Designing a minibinder for UPF0235 protein D6731_14065

The target is UPF0235 protein D6731_14065, from a Planctomycetota bacterium.

Target sequence: MSGRLELVPSDSGVLVRVAARPGAARSAIQGVLGGALKVAVAAPPEKGKANKELTRFLARRLGVRRAQVSLVSGEASRSKTIRIDGLCEAEVRARLADPG

Starting binder: SVEELLRILLESADEAERVLREEGLEETPEGRALRDFVREAREFVREGGFSEFVASFRRRAYRADGELAWYQLKIYYDAKRLARAAERARAQ

This is the structural model for those sequences.
Amino acid sequence: MSGRLELVPSDSGVLVRVAARPGAARSAIQGVLGGALKVAVAAPPEKGKANKELTRFLARRLGVRRAQVSLVSGEASRSKTIRIDGLCEAEVRARLADPG
Amino acid sequence: SVEELLRILLESADEAERVLREEGLEETPEGRALRDFVREAREFVREGGFSEFVASFRRRAYRADGELAWYQLKIYYDAKRLARAAERARAQ
Repeated sequence: MSGRLELVPSDSGVLVRVAARPGAARSAIQGVLGGALKVAVAAPPEKGKANKELTRFLARRLGVRRAQVSLVSGEASRSKTIRIDGLCEAEVRARLADPG
Repeated sequence: SVEELLRILLESADEAERVLREEGLEETPEGRALRDFVREAREFVREGGFSEFVASFRRRAYRADGELAWYQLKIYYDAKRLARAAERARAQ
């Protein structure tokens, strides 16, 4: 994981920008692009399926409950803002760097 | 520090303006909203109304949507941290 991932501290955790790529065979972090976390998503883009899989995948990768990961903006956009509650910036950065 | 947090806020403002130009979004409703948001942030920085600025902009930052929302939220949280730091410095 590049140390160039941009994270913004919030009141209860951090915000991260995600570049989502739906329709993949498996969900995986593919790196950092322009400060955003690039994520392949194993779900089609329709009917919120990719958004649901993205938040599930990130919660599992971060070791937090599903409720701690939420979509703040970008419902219909590939460029999404995700809020991660209950972890600080350093914890999020470390956990996204772990092979997982 | 207040000085470092101010620099971070102003860098976020510069980034937002750059993105608007590079993406050609200045004339969209979302782009105009971001431009106005940035202009107001710069004015409050000059005039020293950080708590008022944070309260005024919270509603607008949370109402943002689409690809530009990131930049509004970023400026909002930068300003919030700056306002808190300025309050602490004044209380000493």

All structures and binding outcomes here come from computation, and none has been measured.

Problem: Are Asp65Glu and Lys74Glu, together, harmful or helpful to the complex?

Solution: Very harmful, by prediction. Lys74, on binder helix 4, packs against target Val8 and forms a salt bridge with target Glu6, which a glutamate would probably repel. The binder's loop residue Asp65 only grazes target Ser73 and Gly74. The variant cannot be placed reliably, and the start remains the parent sequence.

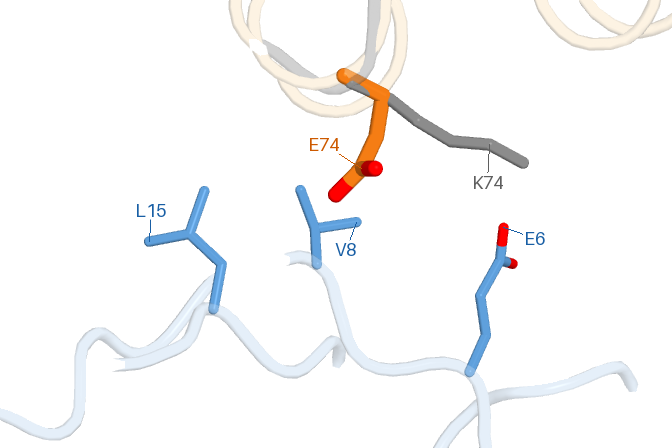
Lys74Glu overlaid on the parent pose near target Glu6, Val8 and Leu15, with the old side chain gray, the new orange and target residues blue. Only one of the repeated predictions is pictured each time, with dashes for its possible hydrogen bonds; only those that persist from model to model count as bonds in the text.

Problem: What do Ala69Tyr and Arg81Phe do to affinity?

Solution: They sharply reduce predicted affinity, leaving no dependable model. On binder helix 4, Arg81 hydrogen-bonds to the backbone of target Pro9, which phenylalanine's side chain cannot do. Ala69 just reaches target Ser73, where tyrosine may be too bulky.

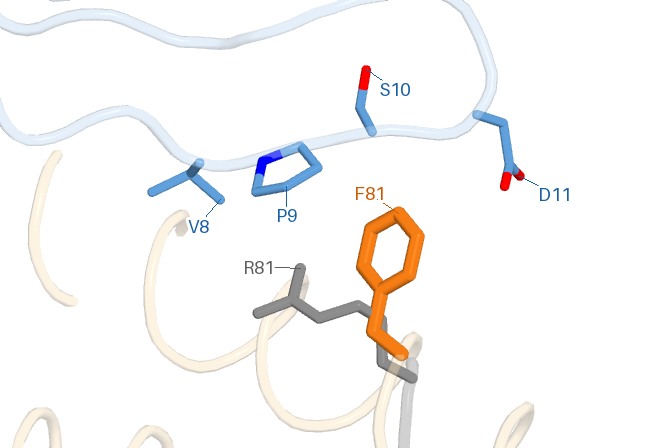
Arg81Phe with target Val8, Pro9, Ser10 and Asp11.

Problem: How should we rate Glu67Arg, Trp70Val and Tyr77Glu?

Solution: Most likely harmful, and the predicted arrangement becomes uncertain. Trp70, on binder helix 4, lies against target Glu6, Val8, Leu15, Val16, Arg17 and Thr81, a surface valine could hardly cover. Yet Tyr77, resting on target Ser10 and Leu15, changes too, as does loop residue Glu67, which brushes target Ser79.

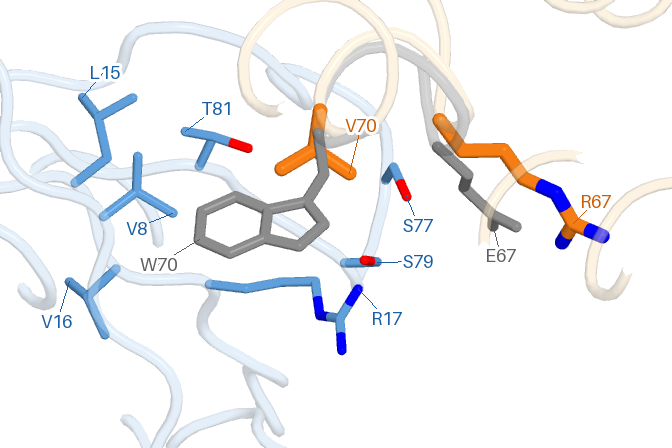
Trp70Val and Glu67Arg overlaid on the parent pose near target Val8, Leu15, Arg17 and Ser79.

Problem: Is binding preserved with Ala69Leu and Arg81Tyr?

Solution: No, it is predicted to fall steeply, with no settled pose. Again a larger residue replaces the alanine beside target Ser73, and a ring replaces the arginine that reaches target Pro9. Either could be responsible.

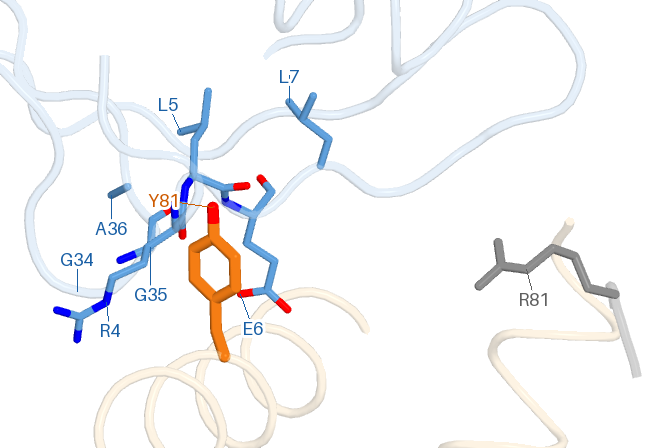
Arg81Tyr overlaid on the parent pose near target Arg4, Leu5, Glu6 and Leu7.

Problem: Do Ala64Ser and Tyr77Glu harm or help?

Solution: They help, by prediction, and this variant becomes the parent sequence. Binder Glu77 keeps tyrosine's contacts with target Ser10 and Leu15, reaches Val8, and hydrogen-bonds to Ser10, whose hydroxyl suits a carboxylate. Loop residue Ser64 now grazes target Ser73, while binder Arg81 stops packing against Pro9. The new hydrogen bond is a plausible cause, though not isolated. The earlier loss involving Tyr77Glu probably came from its companions.

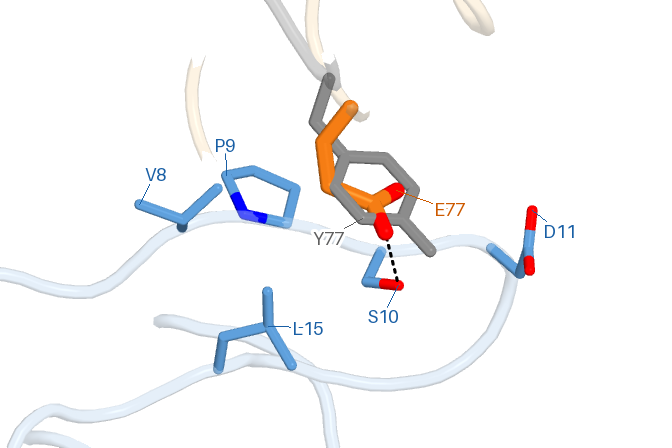
Tyr77Glu with target Val8, Ser10 and Leu15.

Problem: What happens to affinity with Glu15Leu and Glu77Tyr?

Solution: Predicted affinity drops greatly, and no pose is trustworthy. Removing Glu15 from binder helix 1 should relieve repulsion from target Glu6, while restoring tyrosine gives up glutamate's bond to target Ser10. The starting design accommodates Tyr77, so these contacts do not fully explain the loss.

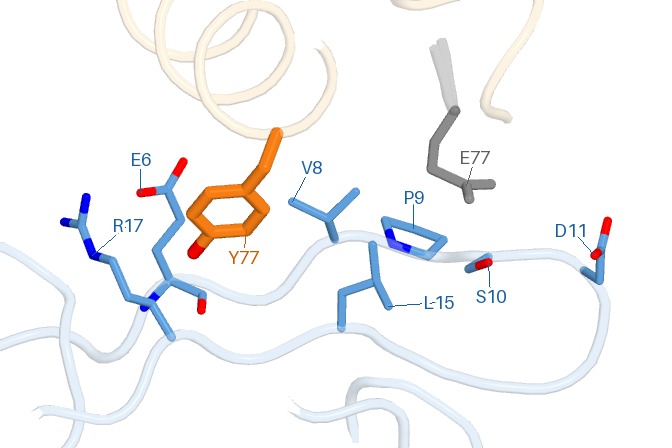
Glu77Tyr overlaid on the parent pose near target Val8, Ser10 and Leu15.

Problem: How do Tyr62Gly, Lys74Arg and Arg81Lys rate?

Solution: Most likely very harmful; the modelled complex is unreliable. Glycine removes the ring that binder helix 3 sets against target Val72, and may loosen that helix. The other substitutions keep their positive charge but alter the reach and shape of the groups meeting target Glu6 and Pro9.

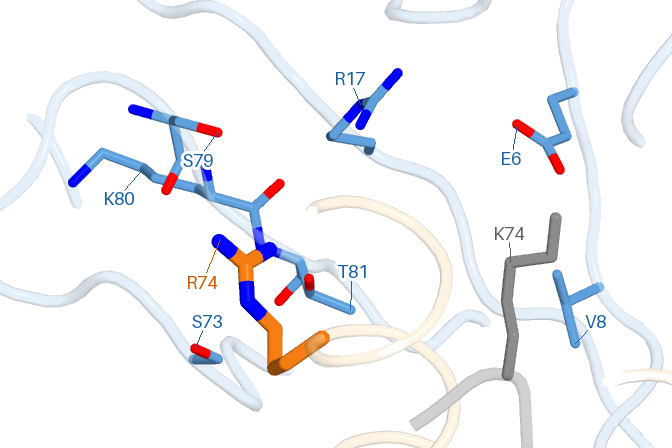
Lys74Arg overlaid on the parent pose near target Glu6, Val8 and Arg17.

Problem: Does binding survive Gly66Ile and Leu73Arg?

Solution: No, predicted binding is much reduced, without a clear pose. Leu73, on binder helix 4, packs against target Thr81, where a long charged side chain may fit poorly. Binder Gly66 has no consistent contact, but its loop may need glycine's flexibility.

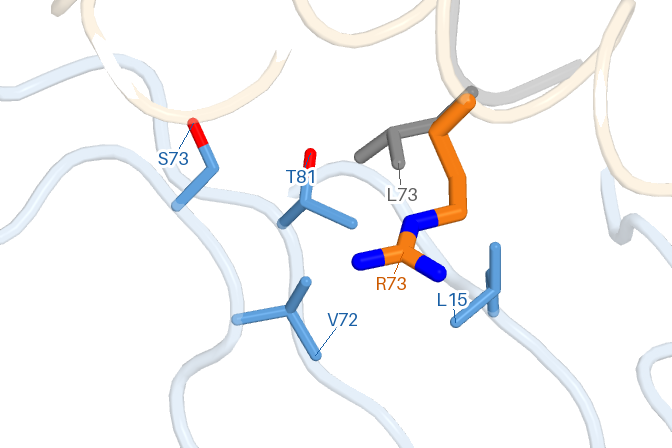
Leu73Arg overlaid on the parent pose near target Leu15, Val72, Ser73 and Thr81.

Problem: Are Glu40Gln, Gly49Arg and Asp78Arg harmful or helpful?

Solution: Helpful, by prediction, and all three pass into the parent sequence. On binder helix 4, Asp78 has no steady partner, whereas Arg78 lightly touches target Glu6 and Val8. Position 40 in helix 2 and position 49 in a loop make no regular contact before or after. Each substitution makes the binder more positive, which may suit this acidic site.

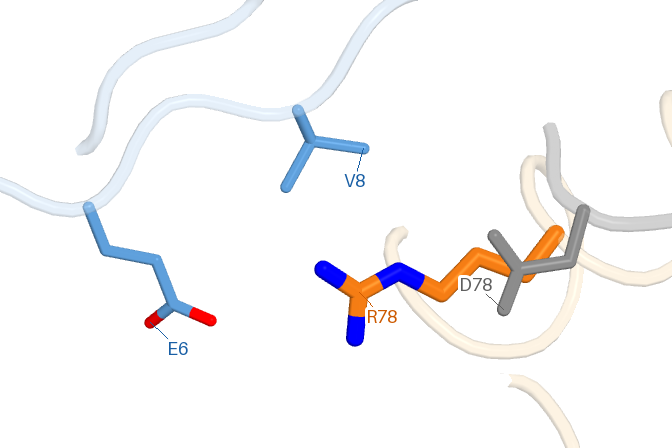
Asp78Arg with target Glu6 and Val8.

Problem: What do Trp70Gln, Lys80Tyr and Arg81Trp do to affinity?

Solution: They lower predicted affinity severely, and the binder finds no convincing placement. Helix 4 gives up Trp70's broad packing and its hydrogen bond to target Glu6, along with Lys80's salt bridge to target Asp11. Binder Arg81 by now only skims Pro9, so the other two seem likelier causes.

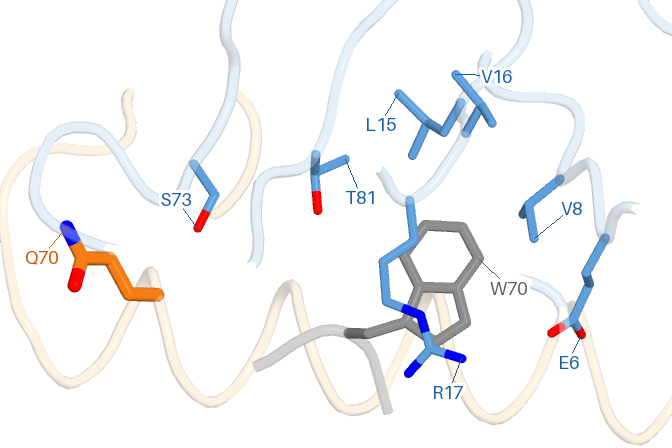
Trp70Gln overlaid on the parent pose near target Glu6, Val8, Leu15 and Arg17.

Problem: How would you rate Asp65Ala, Arg78Phe and Arg84Asn?

Solution: Harmful, most likely. The model loses the hydrogen bond from binder Asp65 to the backbone of target Gly74, and the salt bridge from Arg84, on helix 4, to target Asp11. Binder Phe78 grazes Val8 but no longer Glu6, and binder Tyr62 leaves target Val72. These losses may add up.

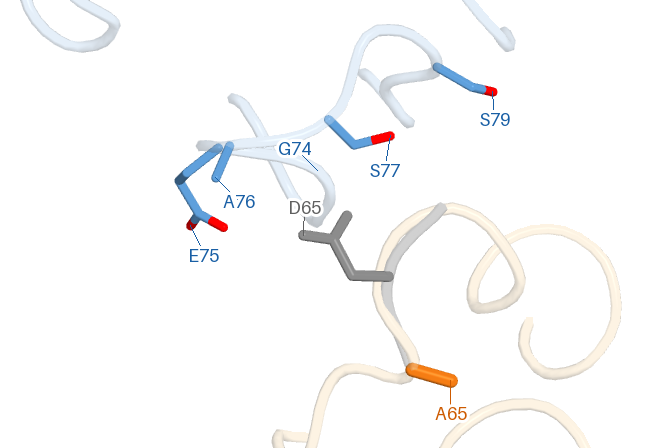
Asp65Ala with target Gly74, Glu75 and Ala76.

Problem: Is binding maintained with Tyr71Arg and Lys80Ser?

Solution: No, it is expected to weaken greatly, and the pose is unresolved. Tyr71, on binder helix 4, sits at the edge of target Arg17, so arginine could bring like charges together. Serine at position 80 has neither the length nor the charge to bridge to target Asp11.

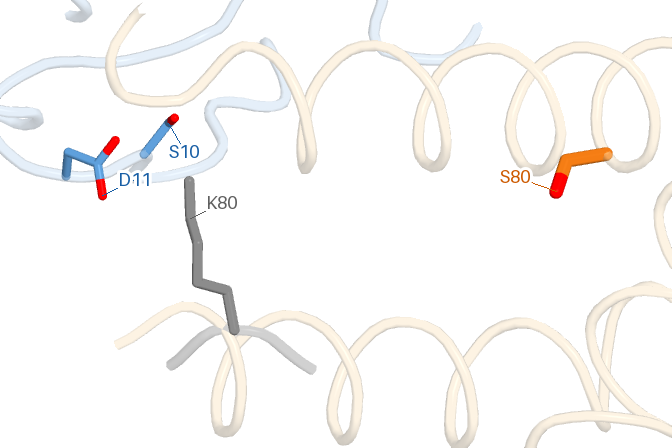
Lys80Ser overlaid on the parent pose near target Ser10 and Asp11.

Problem: Do Ala13Leu and Tyr62His hurt or help the complex?

Solution: They hurt, by prediction. Position 13, in binder helix 1, has no lasting target contact either way. His62 loses tyrosine's packing against target Val72, perhaps because a smaller, more polar ring suits valine less well.

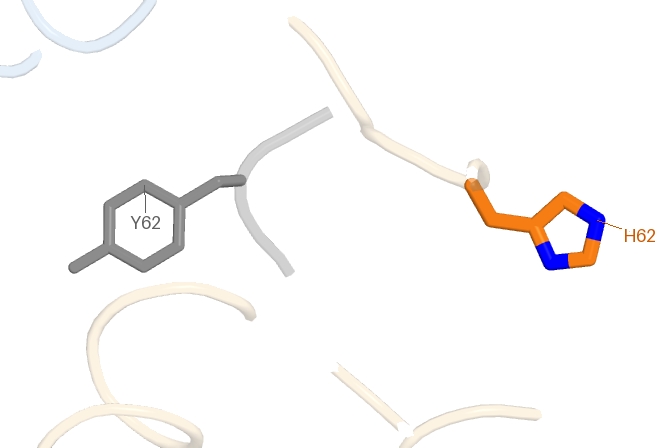
Tyr62His, with the parent overlaid on the variant's pose and no target residue close enough to draw.

Problem: How does affinity respond to Ala69Val, Leu73Ala and Lys74Met?

Solution: It is predicted to decline sharply, although binder Val69 now packs against target Ser73. Binder Ala73 loses Thr81 and only brushes Leu15. Met74 keeps Val8 but loses Glu6, having no charge for a salt bridge. The added packing apparently cannot make up the difference.

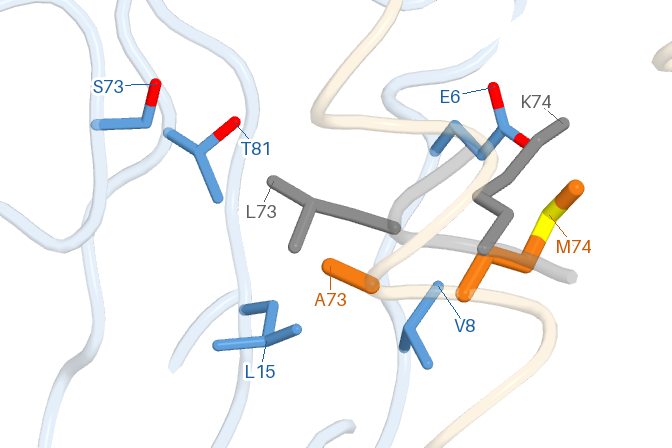
Lys74Met and Leu73Ala with target Glu6, Val8, Leu15 and Thr81.

Problem: What rating do Tyr62His and Asp65Thr deserve?

Solution: Harmful, most likely. Binder His62 again misses target Val72, Thr65 lacks aspartate's hydrogen bond to the target Gly74 backbone, and binder Leu73 slips off Thr81. The recurring losses suggest that Tyr62 and Asp65 help hold this edge of the interface.

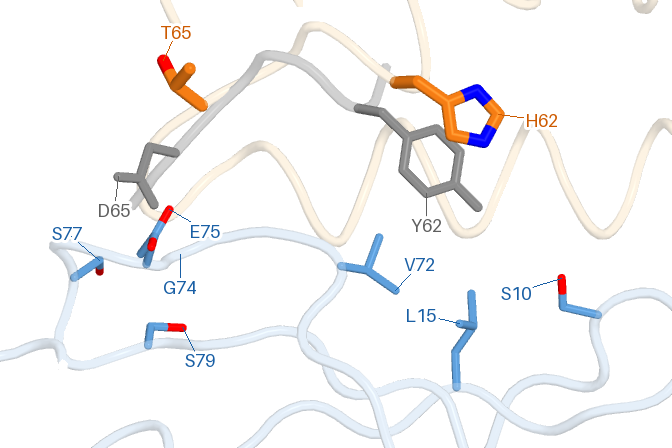
Asp65Thr and Tyr62His with target Val72, Gly74 and Glu75.

Problem: Is binding preserved with Pro29Glu and Arg84Gln?

Solution: Preserved and improved, by prediction, so both are kept. Binder Gln84 gives up the salt bridge and merely brushes target Asp11, while position 29 makes no steady contact before or after. The contacts do not explain the gain, though replacing proline might affect the stability of helix 2.

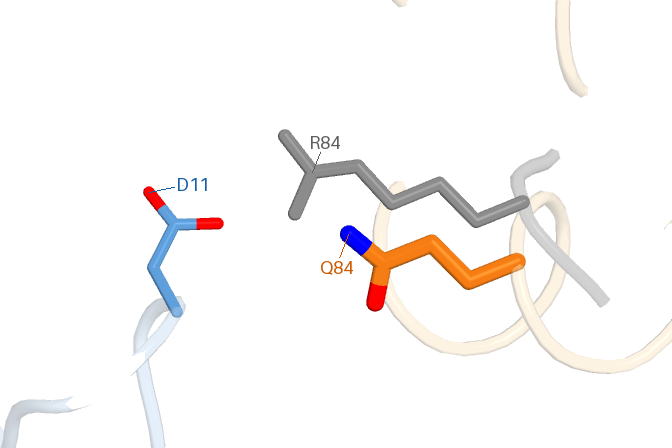
Arg84Gln with target Asp11.

This last variant is the best overall, predicted to bind far better than the start and with a confidently modelled interface. It carries Pro29Glu, Glu40Gln, Gly49Arg, Ala64Ser, Tyr77Glu, Asp78Arg and Arg84Gln.

Final binder: SVEELLRILLESADEAERVLREEGLEETEEGRALRDFVRQAREFVREGRFSEFVASFRRRAYRSDGELAWYQLKIYERAKRLAQAAERARAQ

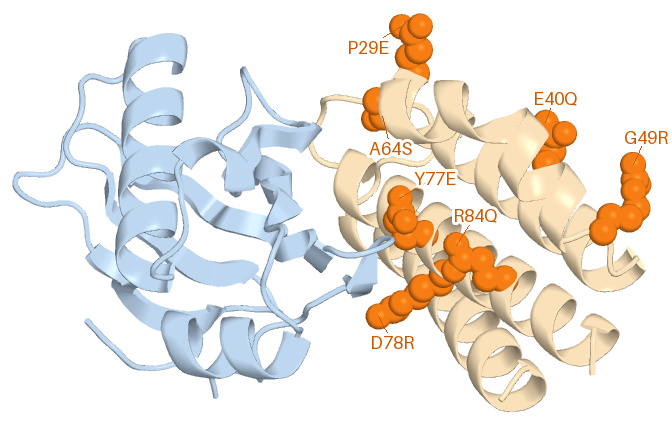
The final complex, with the target pale blue, the binder pale orange and side chains differing from the start as orange spheres.

What does this target want? Every variant changes several positions, so individual preferences are inferences. The predictions favor a binder whose helix 4 sets a large aromatic, Trp70, across the target strands around Val8, Leu15 and Arg17, with Leu73 against Thr81 and Tyr71 hydrogen-bonding to Arg17. They favor positive partners for the target's acids: in the final model, binder Lys74 and Arg78 form salt bridges with Glu6, and Lys80 with Asp11. Target Ser10 suits a hydrogen-bond acceptor such as binder Glu77. At the margins, binder Arg81 rests on Pro9, Tyr62 covers Val72, and Asp65 bonds to the backbone of Gly74 and Glu75.

The predictions argue against shrinking the binder's Trp70 or Tyr62, enlarging Ala69, and replacing Asp65, Leu73, Lys74, Lys80 or Arg81. Even variants with charge-preserving swaps fare poorly. The salt bridge from binder position 84, however, appears dispensable.